Antibody Fv changes against an Actinomycetota peptidyl-prolyl cis-trans isomerase

The binder covered a surface of strands and loops on a peptidyl-prolyl cis-trans isomerase from Actinomycetota, where a patch of aromatic and aliphatic side chains lay beside a charged loop. The binder was an antibody Fv. Its heavy-chain CDR3 reached into the patch, heavy-chain CDR1 and CDR2 met the surrounding surface, and the light-chain loops rested mainly against neighbouring strands.

Target sequence: MPVKKGDTVFVHYSGKLEDGMEFDSSEGRDPLAFEVGSGQVVLGFDEAVIGMEEGEKKDVTISPENGYGEYKQELMKDFSRSMLGTNQVTEGQTVQLQTPDDQVVSATVYKLSDDVVTFDFNHPLAGKTLCFEIELVGIK

Starting design: VH: EVQLQQSGPDLVKPGASVKISCKTSGYTGTFYIYHWVKQSHGKSLEWIGGIDFYFGDTSYNQKFKDKATMTVDKSSSTGYMELRSLTSEDSAVYYCTRSHGLIYNSLIFEYWGQGTLVTVSS VL: DIQMTQTTSSLSASLGDRVTITCSASQGISYKLNWYQQKPDGTVKLLIYYTDTLASGVPSRFSGSGSGTDYSLTISNLEPEDIATYYCQQGKSSPPTFGGGTKLEIK

This is the structural model for those sequences.
Amino acid sequence: MPVKKGDTVFVHYSGKLEDGMEFDSSEGRDPLAFEVGSGQVVLGFDEAVIGMEEGEKKDVTISPENGYGEYKQELMKDFSRSMLGTNQVTEGQTVQLQTPDDQVVSATVYKLSDDVVTFDFNHPLAGKTLCFEIELVGIK
Amino acid sequence: EVQLQQSGPDLVKPGASVKISCKTSGYTGTFYIYHWVKQSHGKSLEWIGGIDFYFGDTSYNQKFKDKATMTVDKSSSTGYMELRSLTSEDSAVYYCTRSHGLIYNSLIFEYWGQGTLVTVSS
Amino acid sequence: DIQMTQTTSSLSASLGDRVTITCSASQGISYKLNWYQQKPDGTVKLLIYYTDTLASGVPSRFSGSGSGTDYSLTISNLEPEDIATYYCQQGKSSPPTFGGGTKLEIK
Repeated sequence: MPVKKGDTVFVHYSGKLEDGMEFDSSEGRDPLAFEVGSGQVVLGFDEAVIGMEEGEKKDVTISPENGYGEYKQELMKDFSRSMLGTNQVTEGQTVQLQTPDDQVVSATVYKLSDDVVTFDFNHPLAGKTLCFEIELVGIK
Repeated sequence: EVQLQQSGPDLVKPGASVKISCKTSGYTGTFYIYHWVKQSHGKSLEWIGGIDFYFGDTSYNQKFKDKATMTVDKSSSTGYMELRSLTSEDSAVYYCTRSHGLIYNSLIFEYWGQGTLVTVSS
Repeated sequence: DIQMTQTTSSLSASLGDRVTITCSASQGISYKLNWYQQKPDGTVKLLIYYTDTLASGVPSRFSGSGSGTDYSLTISNLEPEDIATYYCQQGKSSPPTFGGGTKLEIK
């Protein structure tokens, strides 16, 4: 029976960005299990498995709208470099920042200058087109 | 074979902090979540939180949000958890464990470290 | 939070026995129930995920079943290496929560 909303599916997958960089894979692991249409995975992945039959392999391209959303420039924020103290950071590094209410948030160091550090608070895959290979291993 | 190797054991004084490491070996991929789990003597397992290894995104059990801080070091394939303001109630075995990466909100703990005994003594 | 209950904290059985360990949730968890084995030396491994799917390398004498709030782990032919404490864990909602464990001993 083809996959429908509400089914639990078991899949193998690999996910790559448009430039070929792999960002996720089930290779060497047990298959990923999820309920279709439950919001456990991004919308584009959920939609891609509907209608698949057991053993089927499918390539899908997922736009940001159906993935992790659009990139938001307002989440790119400048701070004084003095907030780093003596800590050494490099551009592209993910850091953990404590907010005034003791929440921990992640950000990427986007740019360093002598006086300013720019943090990017977007989800790492925001604005990215996602290219998946999906193999349906089973339906329960 | 994937292995998670934890630091410790640790003997610490009340009010201090401790930082536990968890190093992955036998795996070349980068997309997984480190989780930390507490086991107090004579009690069940409690999930502390999870941190995405590649992206650094965190999720904390509300009970531990003021106690624990998780970080990762991608260059050494190592996750860390720091426990602060230690009291005798923090004496426990702490496990690191791993799940799938971000595309699935996986709460299936596939691989486990050997555990780290933390003892807080006056 | 979803509470997980293993009402049997300790269980004795003979080698070769069929053993069943039960676990209940405070609300429906839609098969998102995992089982872990903790050996006496403290090592932990995943046995079963999503109610009845065996993790890689787990012997076929282990099986899982259940639905809704009620789940079980069965060992069909108890062996000496099965001396351990068994924990259920729900993965339906955050925070994931564990049962209190069932310690299995050989008579």

All structures and effects on binding described here were a prediction model's estimates, presumably sensible but never measured. Numbering is sequential along each chain and follows no antibody scheme.

Trial 1 changed light-chain Y to H at position 49 and Y to F at position 50. Y49 had rested against target D30, while Y50 had hydrogen-bonded to target T8 and touched F10 and A33. The pair was predicted to be deleterious, and the starting design remained the incumbent. The complex could not be modelled reliably. Losing the hydroxyl that could bond to target T8 may have mattered, but neither change was tried alone.

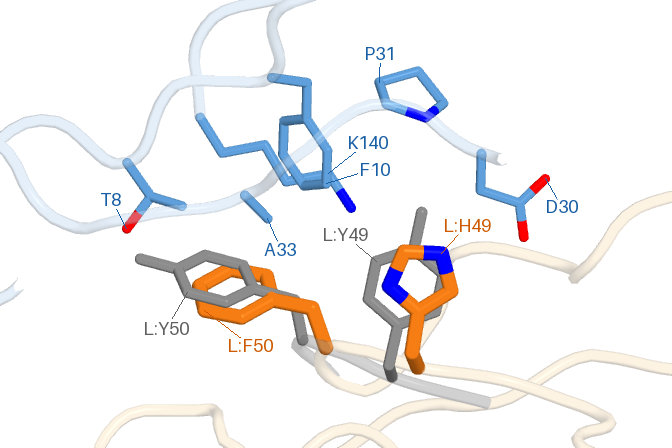
Light-chain Y to H at position 49 and Y to F at position 50, with old side chains gray, new ones orange, and target T8, F10, D30 and A33 blue. Only one of the repeated predictions is pictured each time, with dashes for its possible hydrogen bonds; a bond that most other predictions lack is treated as absent in the text.

Trial 2 changed heavy-chain Y to E at position 27, where the tyrosine had hydrogen-bonded to target R29. The variant underperformed in silico and was dropped. Its placement was uncertain, so the cause was unclear, but an opposite charge near the arginine was apparently no substitute for the ring.

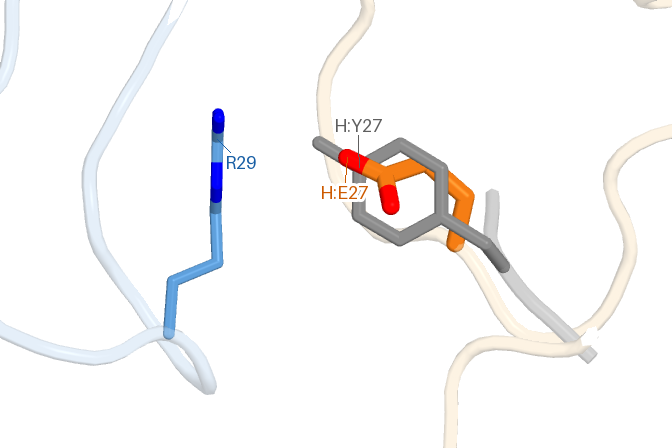
Heavy-chain Y to E at position 27, beside target R29.

In trial 3, heavy-chain Y became K at position 104. The tyrosine had lain against target L32, Q40 and V41. Predicted affinity was higher, and this design became the incumbent. The lysine touched target Q40, and their backbones shared a hydrogen bond. Elsewhere, heavy-chain Y54, K74 and H100 gained contacts with target P124, T94 and Y13 respectively, while heavy-chain F31 lost its backbone bond to target R29. Such scattered shifts suggested that the benefit came from the whole Fv settling differently.

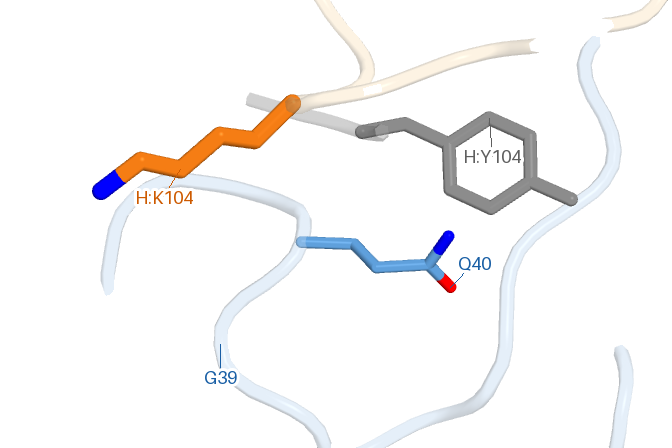
Heavy-chain Y to K at position 104, near target G39 and Q40, with the old binder laid onto the new pose.

Trial 4 combined heavy-chain F to S at position 31 with L to I at position 102. F31 had contacted target F23, D24, Y68 and L125, and L102 had contacted target Y13, L32 and F45. The combination was predicted to diminish binding and was not kept. The serine hydrogen-bonded to target D24 and the backbone of F23 but missed Y68 and L125. The isoleucine kept the leucine's partners and added target F132, while heavy-chain I103 lost target F34. The new polar bonds may not have repaid the lost nonpolar contact, though either change could have been responsible.

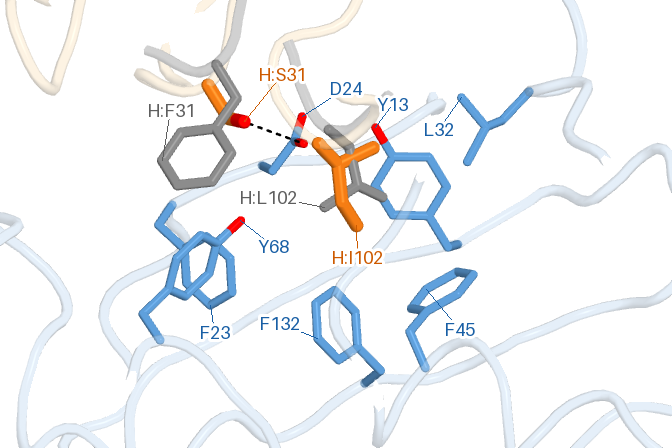
Heavy-chain F to S at position 31 and L to I at position 102, among target Y13, F23, D24, L32, F45, Y68 and F132.

Trial 5 changed heavy-chain F to L at position 31 and H to F at position 100. F31 had the same partners as before, and H100 had touched target Y13 and L32 and hydrogen-bonded to R29. The pair was predicted to be neutral, so the incumbent stayed. The leucine retained target F23 and D24, and the new phenylalanine lay against target Y13, R29 and L32 without the hydrogen bond. Both apparently filled enough of the vacated space.

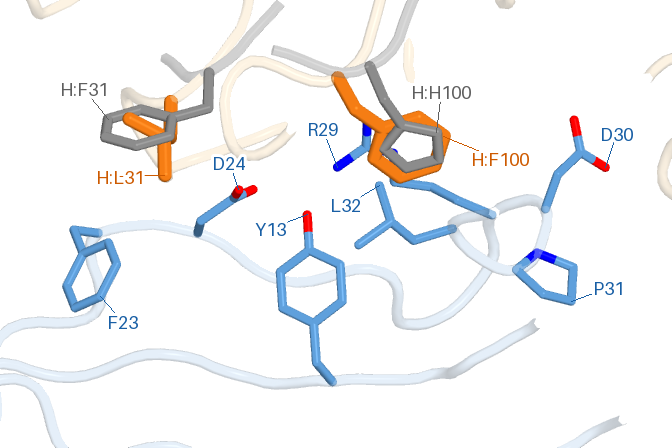
Heavy-chain F to L at position 31 and H to F at position 100, with target Y13, F23, D24, R29 and L32.

Trial 6 changed heavy-chain Y to H at position 27. In the incumbent, this tyrosine leaned on target R29 and hydrogen-bonded to both it and D24. The change was predicted to be tolerated but was not adopted. Histidine preserved both interactions with R29. Together with the glutamate result, this suggested that a hydrogen-bonding ring against the arginine mattered more than the bond to D24.

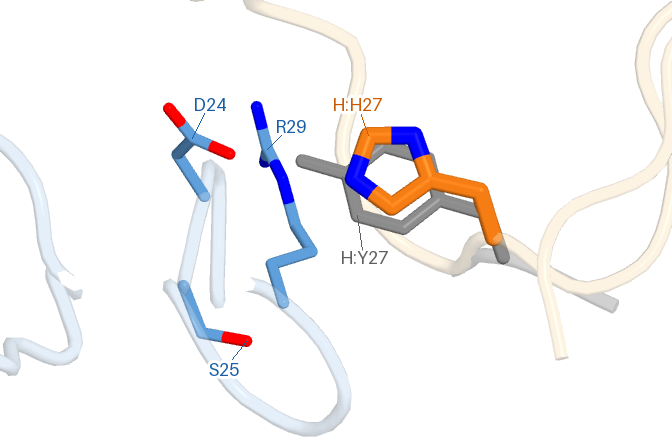
Heavy-chain Y to H at position 27, near target D24, S25 and R29.

In trial 7, light-chain D became M at position 52, where the aspartate had formed a salt bridge with target K140. Predicted affinity was lower, and the aspartate stayed. No dependable structure emerged, but an uncharged methionine cannot make that bridge, which was the likely cost.

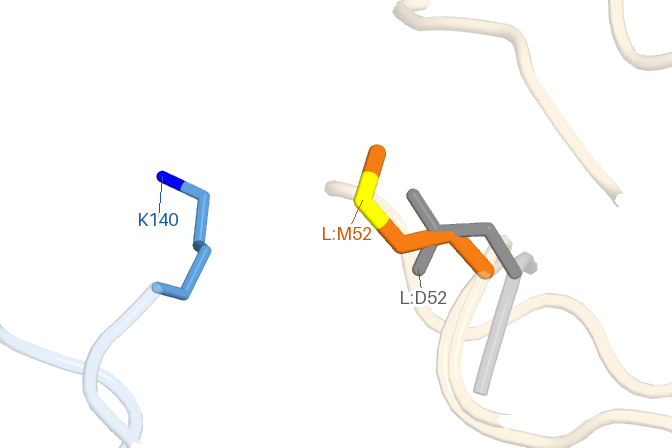
Light-chain D to M at position 52, beside target K140.

Trial 8 paired heavy-chain F to E at position 31 with D to G at position 57. F31 had sat among target F23, D24, Y68 and L125, whereas D57 had only grazed target S106. The pair was predicted to be damaging and was discarded. The new contacts could not be resolved. A carboxylate would plausibly fit poorly between nonpolar residues and an aspartate, although the glycine may also have loosened its loop.

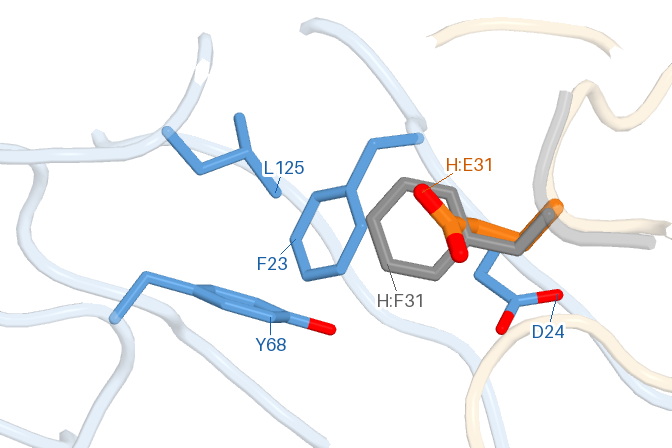
Heavy-chain F to E at position 31, among target F23, D24, Y68 and L125.

Trial 9 changed only heavy-chain F to L at position 31, within that same cluster. It performed about as well as the incumbent in silico and did not replace it. The leucine held target F23 and D24, while heavy-chain F55 picked up target L125. A sizeable nonpolar side chain seemed sufficient here, aromatic or not.

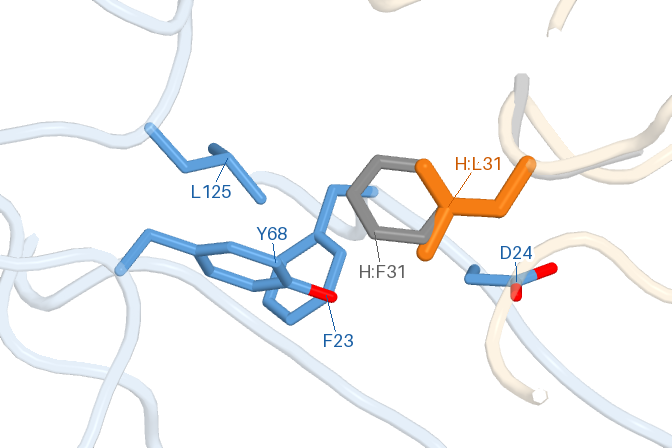
Heavy-chain F to L at position 31, among target F23, D24, Y68 and L125.

Trial 10 changed heavy-chain K to N at position 104, where the lysine had touched target Q40 and bonded to its backbone. This was predicted to be strongly deleterious, and the lysine was retained. The variant could not be placed with confidence. Since asparagine can make the same backbone bond, the contacts did not explain so large a loss.

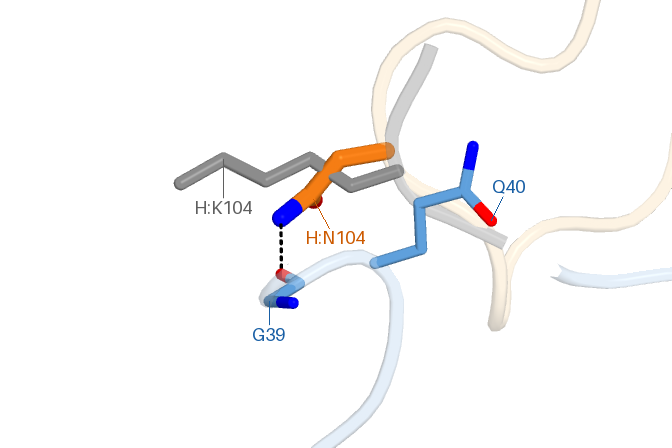
Heavy-chain K to N at position 104, near target G39 and Q40.

In trial 11, heavy-chain H became N at position 100. The histidine had contacted target Y13 and L32 and hydrogen-bonded to R29. The change was predicted to boost binding and was carried forward. Asparagine stayed against L32 but hydrogen-bonded to Y13 instead, and heavy-chain L102 gained target F132. As phenylalanine had shed the R29 bond without evident cost, the new bond to Y13 or the smaller side chain probably supplied the gain.

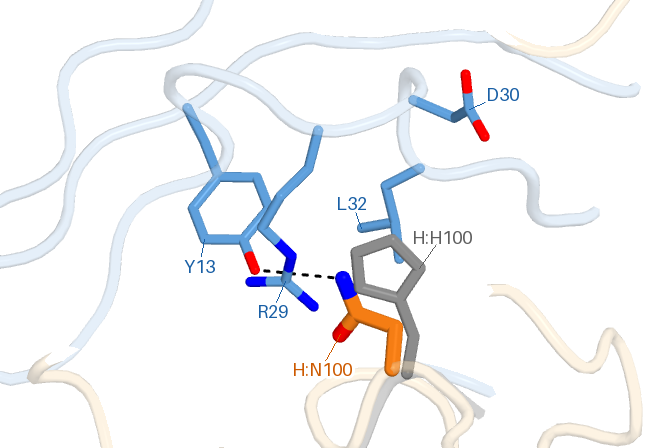
Heavy-chain H to N at position 100, with target Y13, R29, D30 and L32.

Trial 12 changed light-chain T to W at position 53. The threonine had touched target F10 and hydrogen-bonded to K140. This variant outperformed the incumbent in silico and replaced it. Tryptophan spread across target F10, P31, V137 and G138, and covering that largely nonpolar surface presumably outweighed the lost bond. Farther off, heavy-chain G56 gained a backbone bond to target S106, and heavy-chain L102 lost target F45.

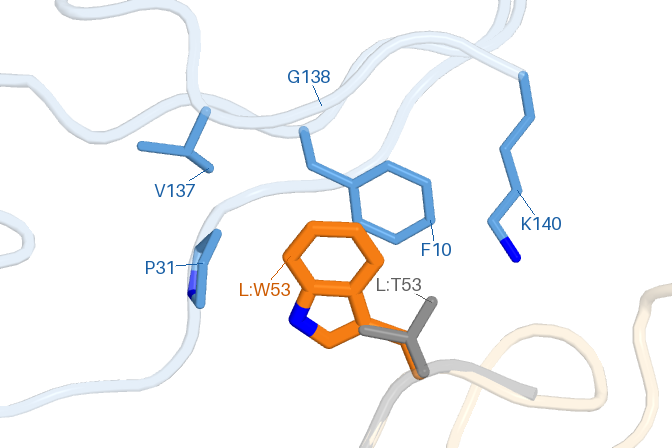
Light-chain T to W at position 53, with target F10, P31, V137, G138 and K140.

Trial 13 combined heavy-chain F to L at position 55 with L to Q at position 102. F55 had lain against target Y68, H123 and P124, and L102 against target Y13 and L32. Predicted affinity was lower, so neither was kept. L55 retained only H123 of those partners and made a backbone bond to target S106, which heavy-chain G56 lost. The glutamine kept Y13 and L32 and hydrogen-bonded to target D24. Burying an amide in the hydrophobic patch may have cost more than that bond returned, but its effect was not isolated.

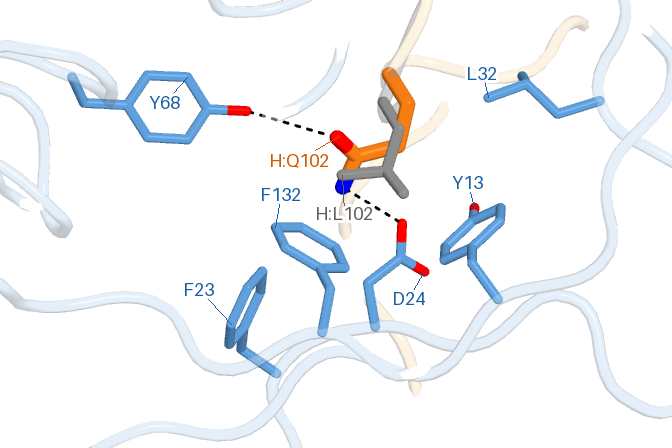
Heavy-chain L to Q at position 102, among target Y13, F23, D24, L32, Y68 and F132.

Trial 14 changed heavy-chain F to S at position 55 and K to P at position 104. F55 had met target Y68, H123 and P124, and K104 had held target Q40. Together they were predicted to be neutral, leaving the incumbent in place. The serine only brushed target T94, S106, H123 and P124, and the proline scarcely reached Q40. Heavy-chain Y54 gained target H123, perhaps in compensation. The backbone bond at position 104 thus appeared dispensable, at least in this pairing.

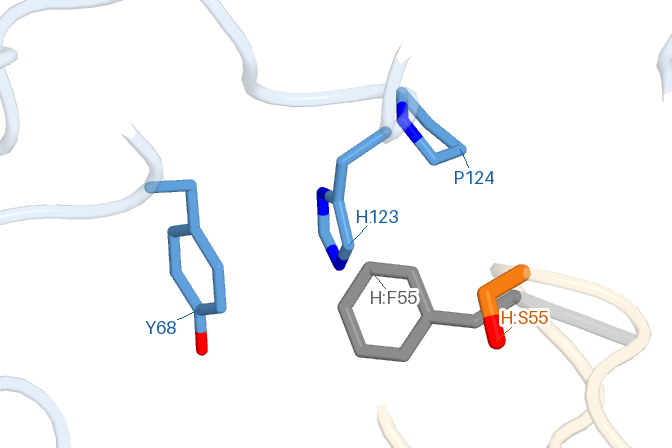
Heavy-chain F to S at position 55, near target Y68, H123 and P124.

Trial 15 changed heavy-chain Y to L at position 54 and G to V at position 56. Y54 had touched target P124 and L125, and the G56 backbone had hydrogen-bonded to target Q96 and S106. The pair was predicted to be advantageous, and both entered the incumbent. The leucine kept P124, the valine kept the backbone bonds while resting against target T94 and Q96, and heavy-chain L102 regained target F45. The added contact may have helped, but the credit could not be divided.

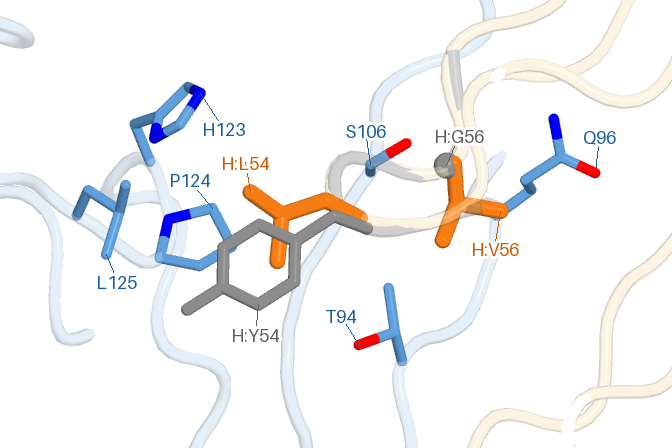
Heavy-chain Y to L at position 54 and G to V at position 56, with target T94, Q96, S106, P124 and L125.

Trial 16 changed heavy-chain V to G at position 56 and I to V at position 103. V56 had the contacts just described, and I103 had touched target L32, F34 and Q40. The pair was predicted to be tolerated, and the incumbent stood. Glycine kept the backbone bonds, V103 lost F34, heavy-chain F55 gained target S106 and N122, and heavy-chain D57 hydrogen-bonded to S106. Neighbours could apparently make up for the missing side chain at position 56, which cautioned against crediting it alone for the previous gain.

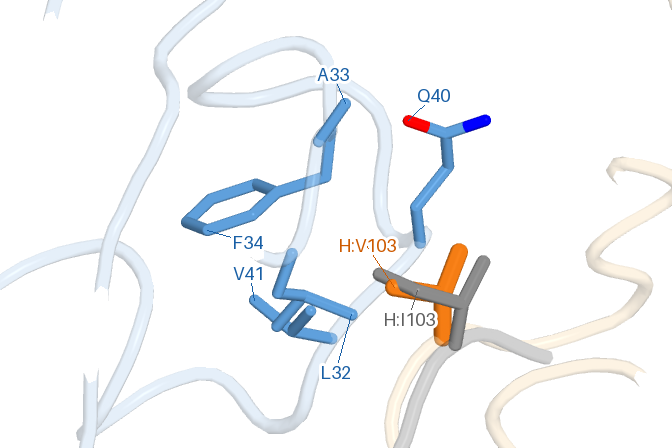
Heavy-chain I to V at position 103, near target L32, F34, Q40 and V41.

The best design overall came from trial 15, and its predicted affinity was far higher than that of the start, with a confidently modelled interface. It carried heavy-chain Y to L at position 54, G to V at position 56, H to N at position 100 and Y to K at position 104, plus light-chain T to W at position 53.

Final design: VH: EVQLQQSGPDLVKPGASVKISCKTSGYTGTFYIYHWVKQSHGKSLEWIGGIDFLFVDTSYNQKFKDKATMTVDKSSSTGYMELRSLTSEDSAVYYCTRSNGLIKNSLIFEYWGQGTLVTVSS VL: DIQMTQTTSSLSASLGDRVTITCSASQGISYKLNWYQQKPDGTVKLLIYYTDWLASGVPSRFSGSGSGTDYSLTISNLEPEDIATYYCQQGKSSPPTFGGGTKLEIK

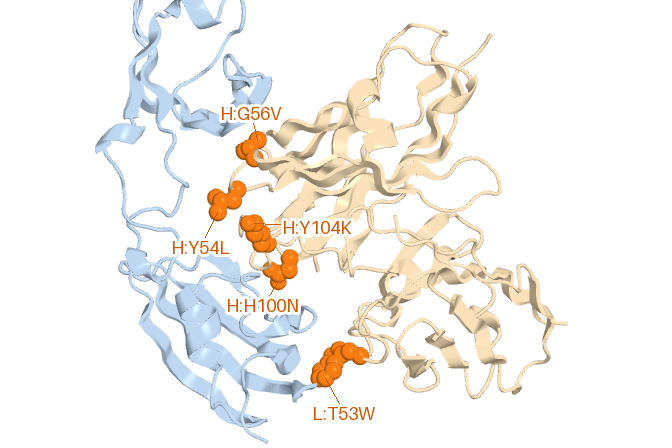
The whole final complex, with the target pale blue, the binder pale orange and side chains that differ from the start as orange spheres.

Against this target, the predictions favored nonpolar residues at heavy-chain positions 102 and 103 over target Y13, L32, F34, F45 and F132, with a small hydrogen-bonding side chain at heavy-chain position 100 facing Y13. Elsewhere on that chain they favored a polar ring at 27 beside target R29, phenylalanine or leucine at 31, and lysine at 104. Leucine at 54 with valine at 56 suited the surface around target P124, T94 and Q96. The light-chain preferences were tyrosines at 49 and 50, an acid at 52 for target K140, and a broad aromatic at 53 over target F10 and V137.

The predictions disfavored glutamate at heavy-chain position 27, methionine in place of the light-chain salt bridge and, most strongly, asparagine at heavy-chain position 104. Polar residues at heavy-chain positions 31 and 102 also looked best avoided, even when they added hydrogen bonds, though that evidence came only from paired changes.